Designing an antibody Fv against a TIGR04076 family protein

A surface made largely of charged side chains and exposed backbone is well served by water, and a binder must replace the hydrogen bonds it displaces. That was the problem at this site on a TIGR04076 family protein from Bacillota, where loops lie beside a few strands. All structures and outcomes here were predicted by a model, and none was tested experimentally.

Target: MADIMITAKEVKGHCAAGLKAGDKVVLRGATISLQESDAVCSFAFANLYPAVFAARLGKDLKELGLTTRTVQCIDPGPPYSEGGTVLFEVKII

Starting Fv: VH: EVQLQQSGPELVKPGASVKMSCKASGYNFEIYNIHWNKQSHGKSLEWIGYILPLDDLTGYNHKFKGKATLTVDKSSSTAYMDVRTLTSEDSAVYYCGRQKRQAFDYWGQGTTLTVSS VL: DVLMTQTPLSLPVSLGDQASISCRSSQTLKGLNGDNRLEWYLQKPGQSPKLLIYKASIRASGVPDRFSGSGSGTDFTLKISRVEAEDLGVYYCFQRFSSTETFGGGTKLEIK

Numbering is sequential along each chain. Binder residues are marked VH or VL, and unmarked residues belong to the target. The starting Fv served as the current lead until a candidate displaced it.

The first candidate was VH Ile31Arg/VL Phe97Ile. The isoleucine had packed against Met5 and Lys24, and the phenylalanine against His14. Predicted affinity fell sharply relative to the current lead. No reliable binding mode emerged; an arginine beside Lys24 may have been repelled, though either mutation could have been responsible.

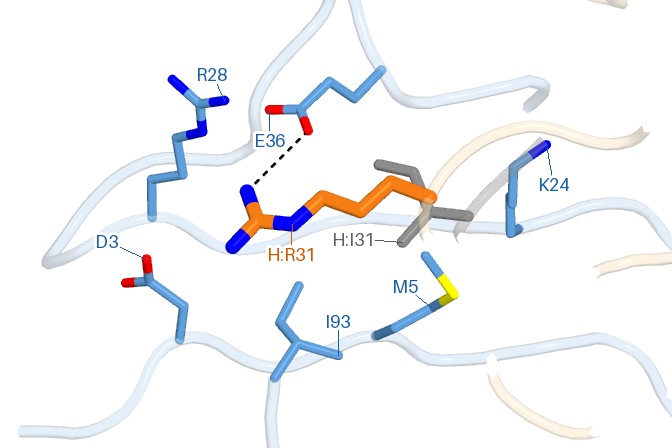
VH Ile31Arg near Met5 and Lys24, with the old side chain gray, the new one orange and target residues blue. Each close-up shows one of several predicted models, with close polar atoms joined by dashes; the description keeps to bonds found in a majority of the models.

In VH Leu52Pro/VH Asp55Glu/VL Arg96Val, the leucine had rested on Met5 and Thr7, the aspartate had paired with Lys91 near Glu89, and the arginine's backbone had hydrogen-bonded to Lys20. The swap gave a weaker predicted binder. The glutamate kept the salt bridge and reached Thr7, and the valine kept the backbone bond. However, the proline made no lasting contact and VH Ile31 stopped packing on Met5 and Lys24, suggesting that lost nonpolar contact was the cost.

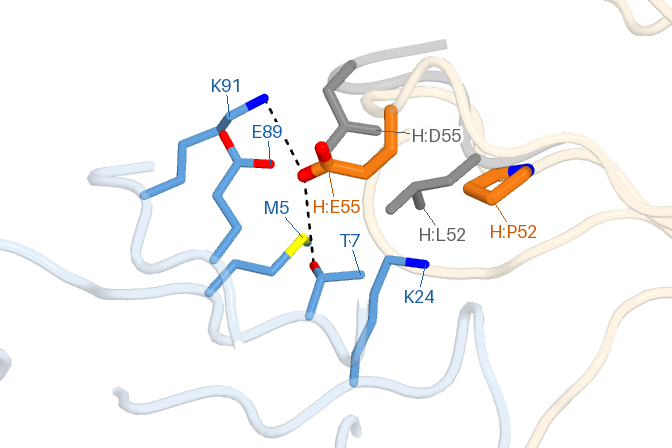
VH Leu52Pro/VH Asp55Glu with Met5, Thr7, Glu89 and Lys91.

VH Leu57Tyr/VL Arg96Tyr replaced a leucine that grazed Thr7 to Lys9 and Gly22, and the arginine at Lys20. The change hurt predicted binding badly. The model could not place the Fv with confidence, and the original contacts did not explain why.

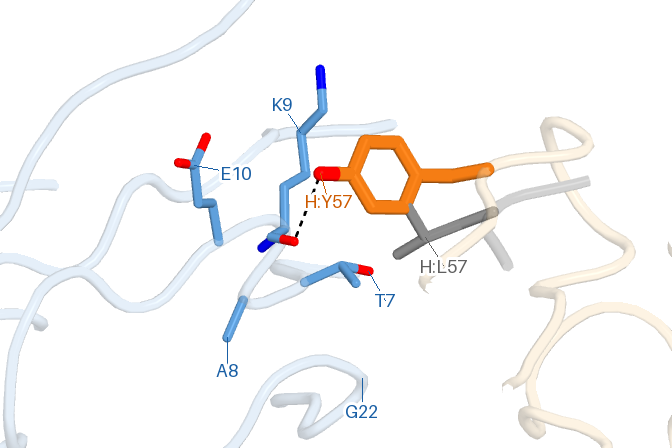
VH Leu57Tyr with Thr7, Ala8, Lys9 and Gly22.

VH Lys100Thr/VH Arg101Ile altered CDR-H3, where the lysine brushed Gln35 and Asp38, and the arginine lay against Gln35 with its backbone bonded to Asp38. Here the mutations greatly lowered predicted binding. No dependable complex formed, perhaps because two β-branched residues reshaped the loop or because positive charge was removed near an acidic patch.

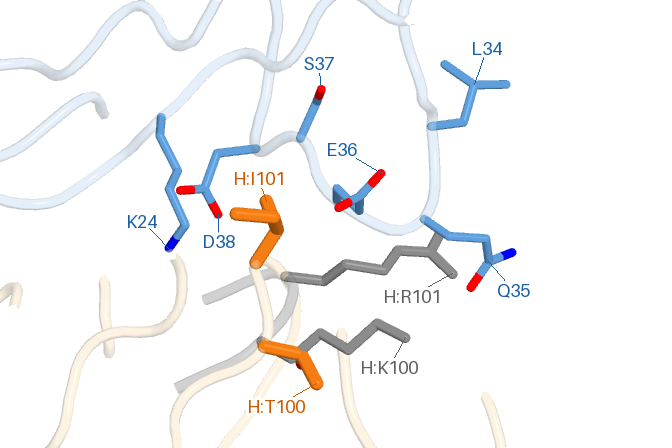
VH Lys100Thr/VH Arg101Ile with Gln35, Glu36 and Asp38.

Next came VH Asn33Tyr/VH Gln102Ser/VL Asn33Tyr. The VH asparagine had bonded to the backbone of Gly22, the VL asparagine to that of Ala16 and Ala17, and the glutamine to Gly18, Asp23 and Asp38. Against the current lead, the modelled hold was far looser. The placement was uncertain, plausibly because tyrosine was too bulky and serine too short to reproduce the amides' bonds.

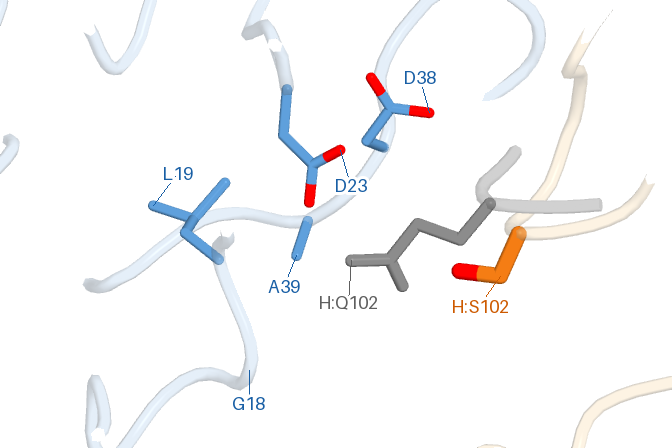
VH Gln102Ser, overlaid on the current lead's pose, with Gly18, Asp23 and Asp38.

VH Tyr32Arg/VL Arg96Glu exchanged a ring that lay against Lys24 and reversed the charge of the residue whose backbone met Lys20. This Fv was expected to bind much less tightly. It found no convincing orientation. Again a cation had been introduced near Lys24, though the VL mutation could have mattered as much.

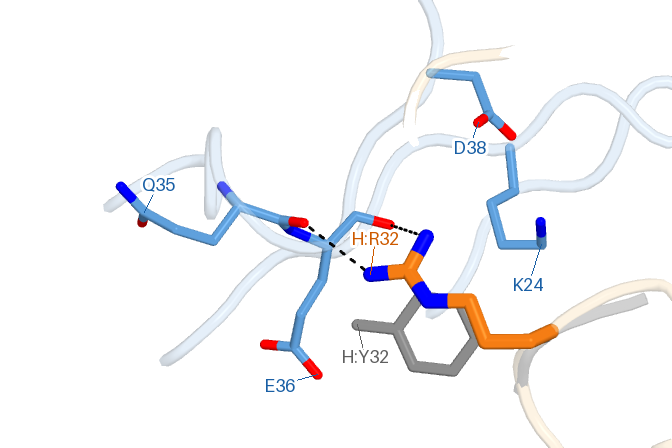
VH Tyr32Arg with Lys24, Glu36 and Asp38.

VH Leu52Tyr/VH Leu57Gln/VL Phe97Tyr changed the leucine on Met5 and Thr7, the peripheral leucine near Lys9, and the ring on His14. Computed affinity dropped steeply. There was no trustworthy structure to inspect, but all three mutations added polar groups, which are costly to bury without partners.

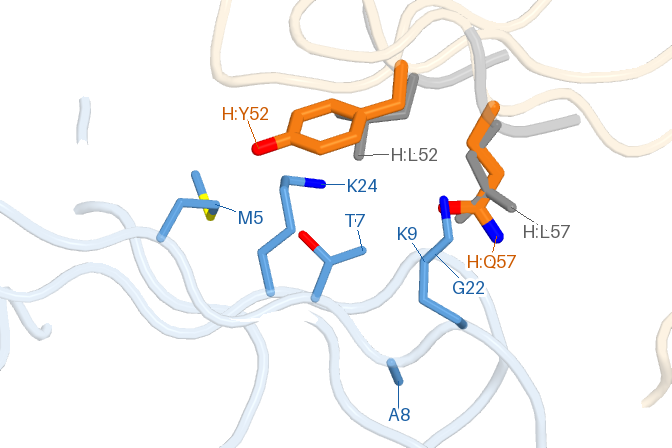
VH Leu52Tyr/VH Leu57Gln with Met5, Thr7 and Lys9.

VH Ile31Val/VH Leu52Trp/VH Lys100Tyr shortened one residue on Met5, enlarged another, and replaced the lysine skimming Gln35 and Asp38. The result was a much weaker predicted binder. Its docking was unresolved; the packing around Met5 may have been sensitive to shape, but no mutation could be singled out.

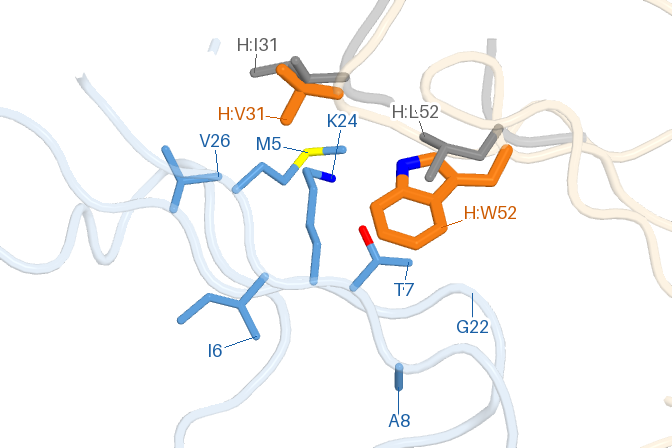
VH Ile31Val/VH Leu52Trp, overlaid on the current lead's pose, with Met5, Thr7 and Lys24.

VL Ser99Lys/VL Glu101Asn involved a serine that scarcely reached Lys20 and a glutamate that formed a salt bridge with it. The change helped predicted binding, and this candidate became the current lead. The asparagine hydrogen-bonded to Lys20, the new lysine stayed marginal, and VH Tyr50 gained packing on Ala21. A neutral amide may have satisfied Lys20 at a lower desolvation cost, although the mutations were not separated.

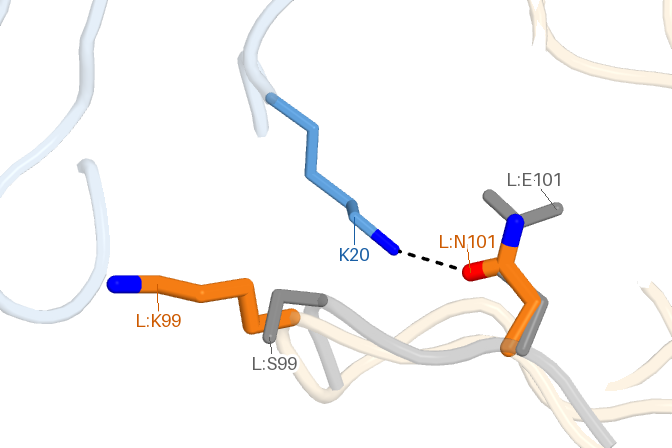
VL Ser99Lys/VL Glu101Asn beside Lys20.

On that background, VH Asp55Val/VH Gln102Arg replaced the aspartate paired with Lys91 and the glutamine linking Gly18, Asp23 and Asp38. Here predicted binding went down. The valine packed on Thr7, Glu89 and Lys91, and the arginine formed a salt bridge with Asp23. Yet VH Ile31 lost its packing on Lys24, as did VH Tyr50 on Ala21, so the new contacts may have shifted the Fv.

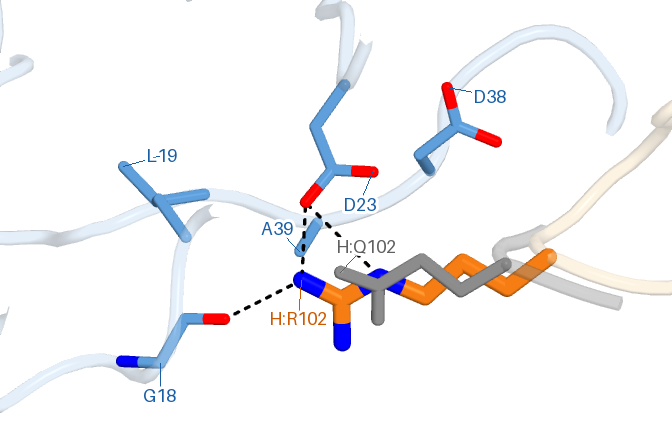
VH Gln102Arg with Gly18, Asp23 and Asp38.

VH Tyr50Lys/VH Gln102Arg combined that glutamine substitution with replacement of the tyrosine covering Ala21 and Gly22. The modelled grip was much looser than the current lead's. The lysine bonded to the Ala21 backbone without reproducing the ring's packing, and the arginine turned to Ala17 and Gly18, leaving both aspartates. Losing these central contacts together probably explained the large drop.

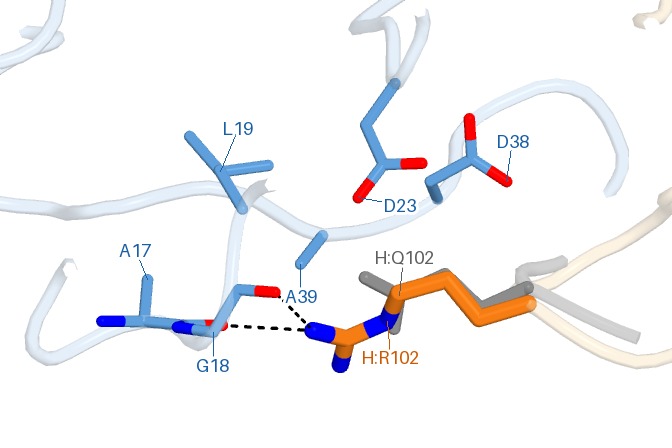
VH Gln102Arg with Ala17, Gly18, Asp23 and Asp38.

In VH Leu54Trp/VH Arg101Leu, the old leucine had touched Met5 and Lys91, and the arginine Gln35 and Asp38. The candidate was predicted to bind less tightly. The tryptophan extended to Ile93, but VH Leu52 came off Met5 and Thr7, and VH Leu101 lacked the backbone bond to Asp38. The larger ring may have displaced its neighbour while CDR-H3 loosened.

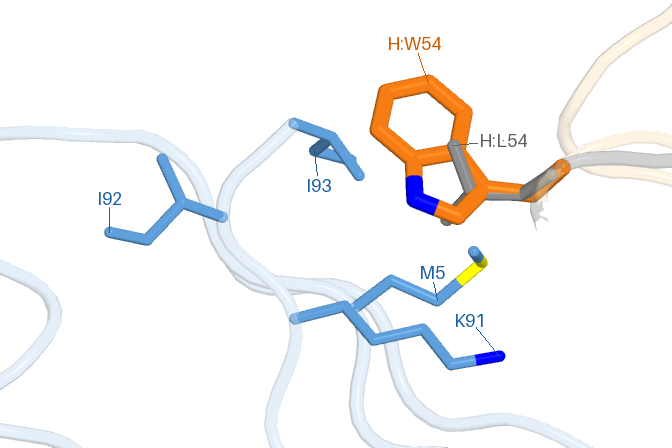
VH Leu54Trp with Met5, Lys91 and Ile93.

VH Asp55Ser/VH Lys100Tyr/VH Ala103Arg replaced the aspartate between Lys91 and Glu89, the lysine loosely near Gln35, and an alanine without stable target contact. Predicted affinity rose, and these mutations joined the VL pair in the current lead. The tyrosine packed on Gln35 and bonded to its backbone, while VH Leu54 reached Ile93. The serine gave up the salt bridge but removed a like charge beside Glu89, and the arginine made no persistent contact. Credit could not be divided, but the earlier loss with VH Lys100Tyr now seemed attributable to its companions.

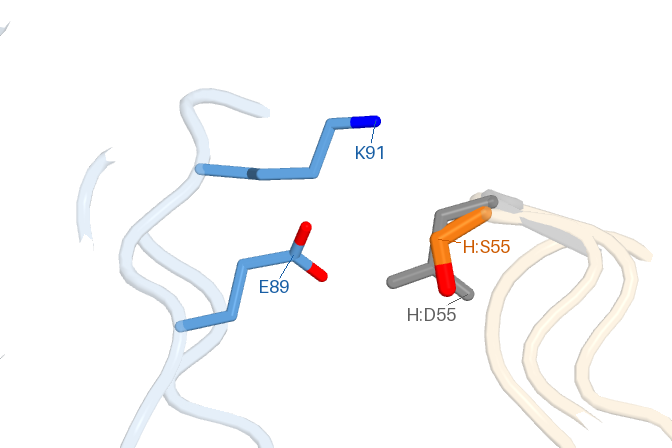
VH Asp55Ser with Glu89 and Lys91.

VH Gln102Arg/VL Arg96Ser revisited the glutamine at Gly18, Asp23 and Asp38 and the backbone contact with Lys20. The substitution yielded a weaker predicted binder. The serine preserved that contact and the arginine paired with Asp23, but VH Gln99 lost its bond to Asp23 and VL Phe97 its packing on His14. Arginine had now appeared here in three weaker candidates, suggesting a poorer fit than glutamine, though it was never tried alone.

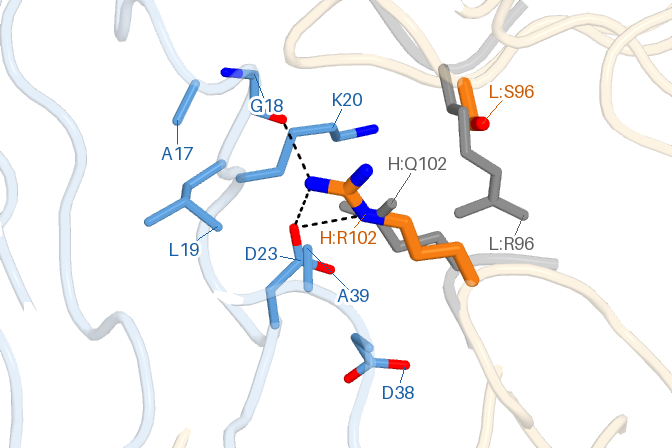
VH Gln102Arg/VL Arg96Ser with Gly18, Lys20, Asp23 and Asp38.

VH Ser55Val/VH Arg101Gln changed a serine just reaching Glu89 and Lys91, and an arginine now bonded to Leu34 as well as Asp38 while lying against Gln35. The change hurt predicted binding. The glutamine kept those bonds but lost the packing, the valine made only glancing contact, and VH Tyr32 left Lys24. Arginine's length or charge may have mattered beyond its hydrogen bonds.

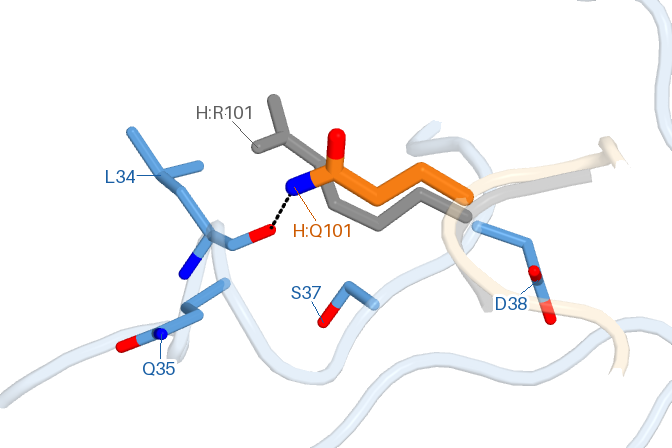
VH Arg101Gln with Leu34, Gln35 and Asp38.

The best design therefore carried VH Asp55Ser/VH Lys100Tyr/VH Ala103Arg/VL Ser99Lys/VL Glu101Asn. It was predicted to bind far better than the start, with moderate confidence in its interface.

Final Fv: VH: EVQLQQSGPELVKPGASVKMSCKASGYNFEIYNIHWNKQSHGKSLEWIGYILPLSDLTGYNHKFKGKATLTVDKSSSTAYMDVRTLTSEDSAVYYCGRQYRQRFDYWGQGTTLTVSS VL: DVLMTQTPLSLPVSLGDQASISCRSSQTLKGLNGDNRLEWYLQKPGQSPKLLIYKASIRASGVPDRFSGSGSGTDFTLKISRVEAEDLGVYYCFQRFSKTNTFGGGTKLEIK

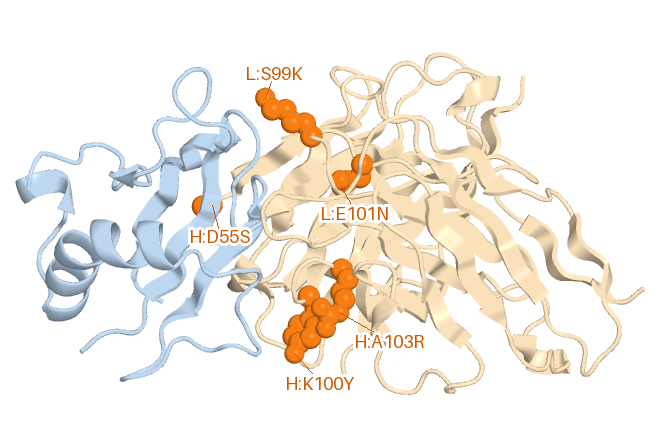
The final complex, with the target pale blue, the binder pale orange and the mutated side chains as orange spheres.

The predictions favor a polar core with closely fitted packing around it. The core calls for amides at VH Asn33, Gln99 and Gln102 and VL Asn33 and Asn101, meeting exposed backbone from Ala16 to Gly22 and the side chains of Lys20, Asp23 and Asp38. Around Met5, the favored residues are the medium aliphatics VH Ile31, Leu52 and Leu54. Rings suit VH Tyr32 on Lys24, VH Tyr50 on Ala21 and Gly22, and VL Phe97 on His14, while Gln35 takes VH Tyr100 and Arg101. VH Ser55 offers a small neutral residue beside Glu89 and Lys91, and VL Arg96 is worth keeping, since no replacement appeared in a better candidate.

Because mutations always came in groups, the cautions are provisional. The predictions argue against bulky rings near Met5, added positive charge beside Lys24, and replacing VH Arg101 or Gln102. They also discourage pursuing salt bridges for their own sake, since both improvements gave one up.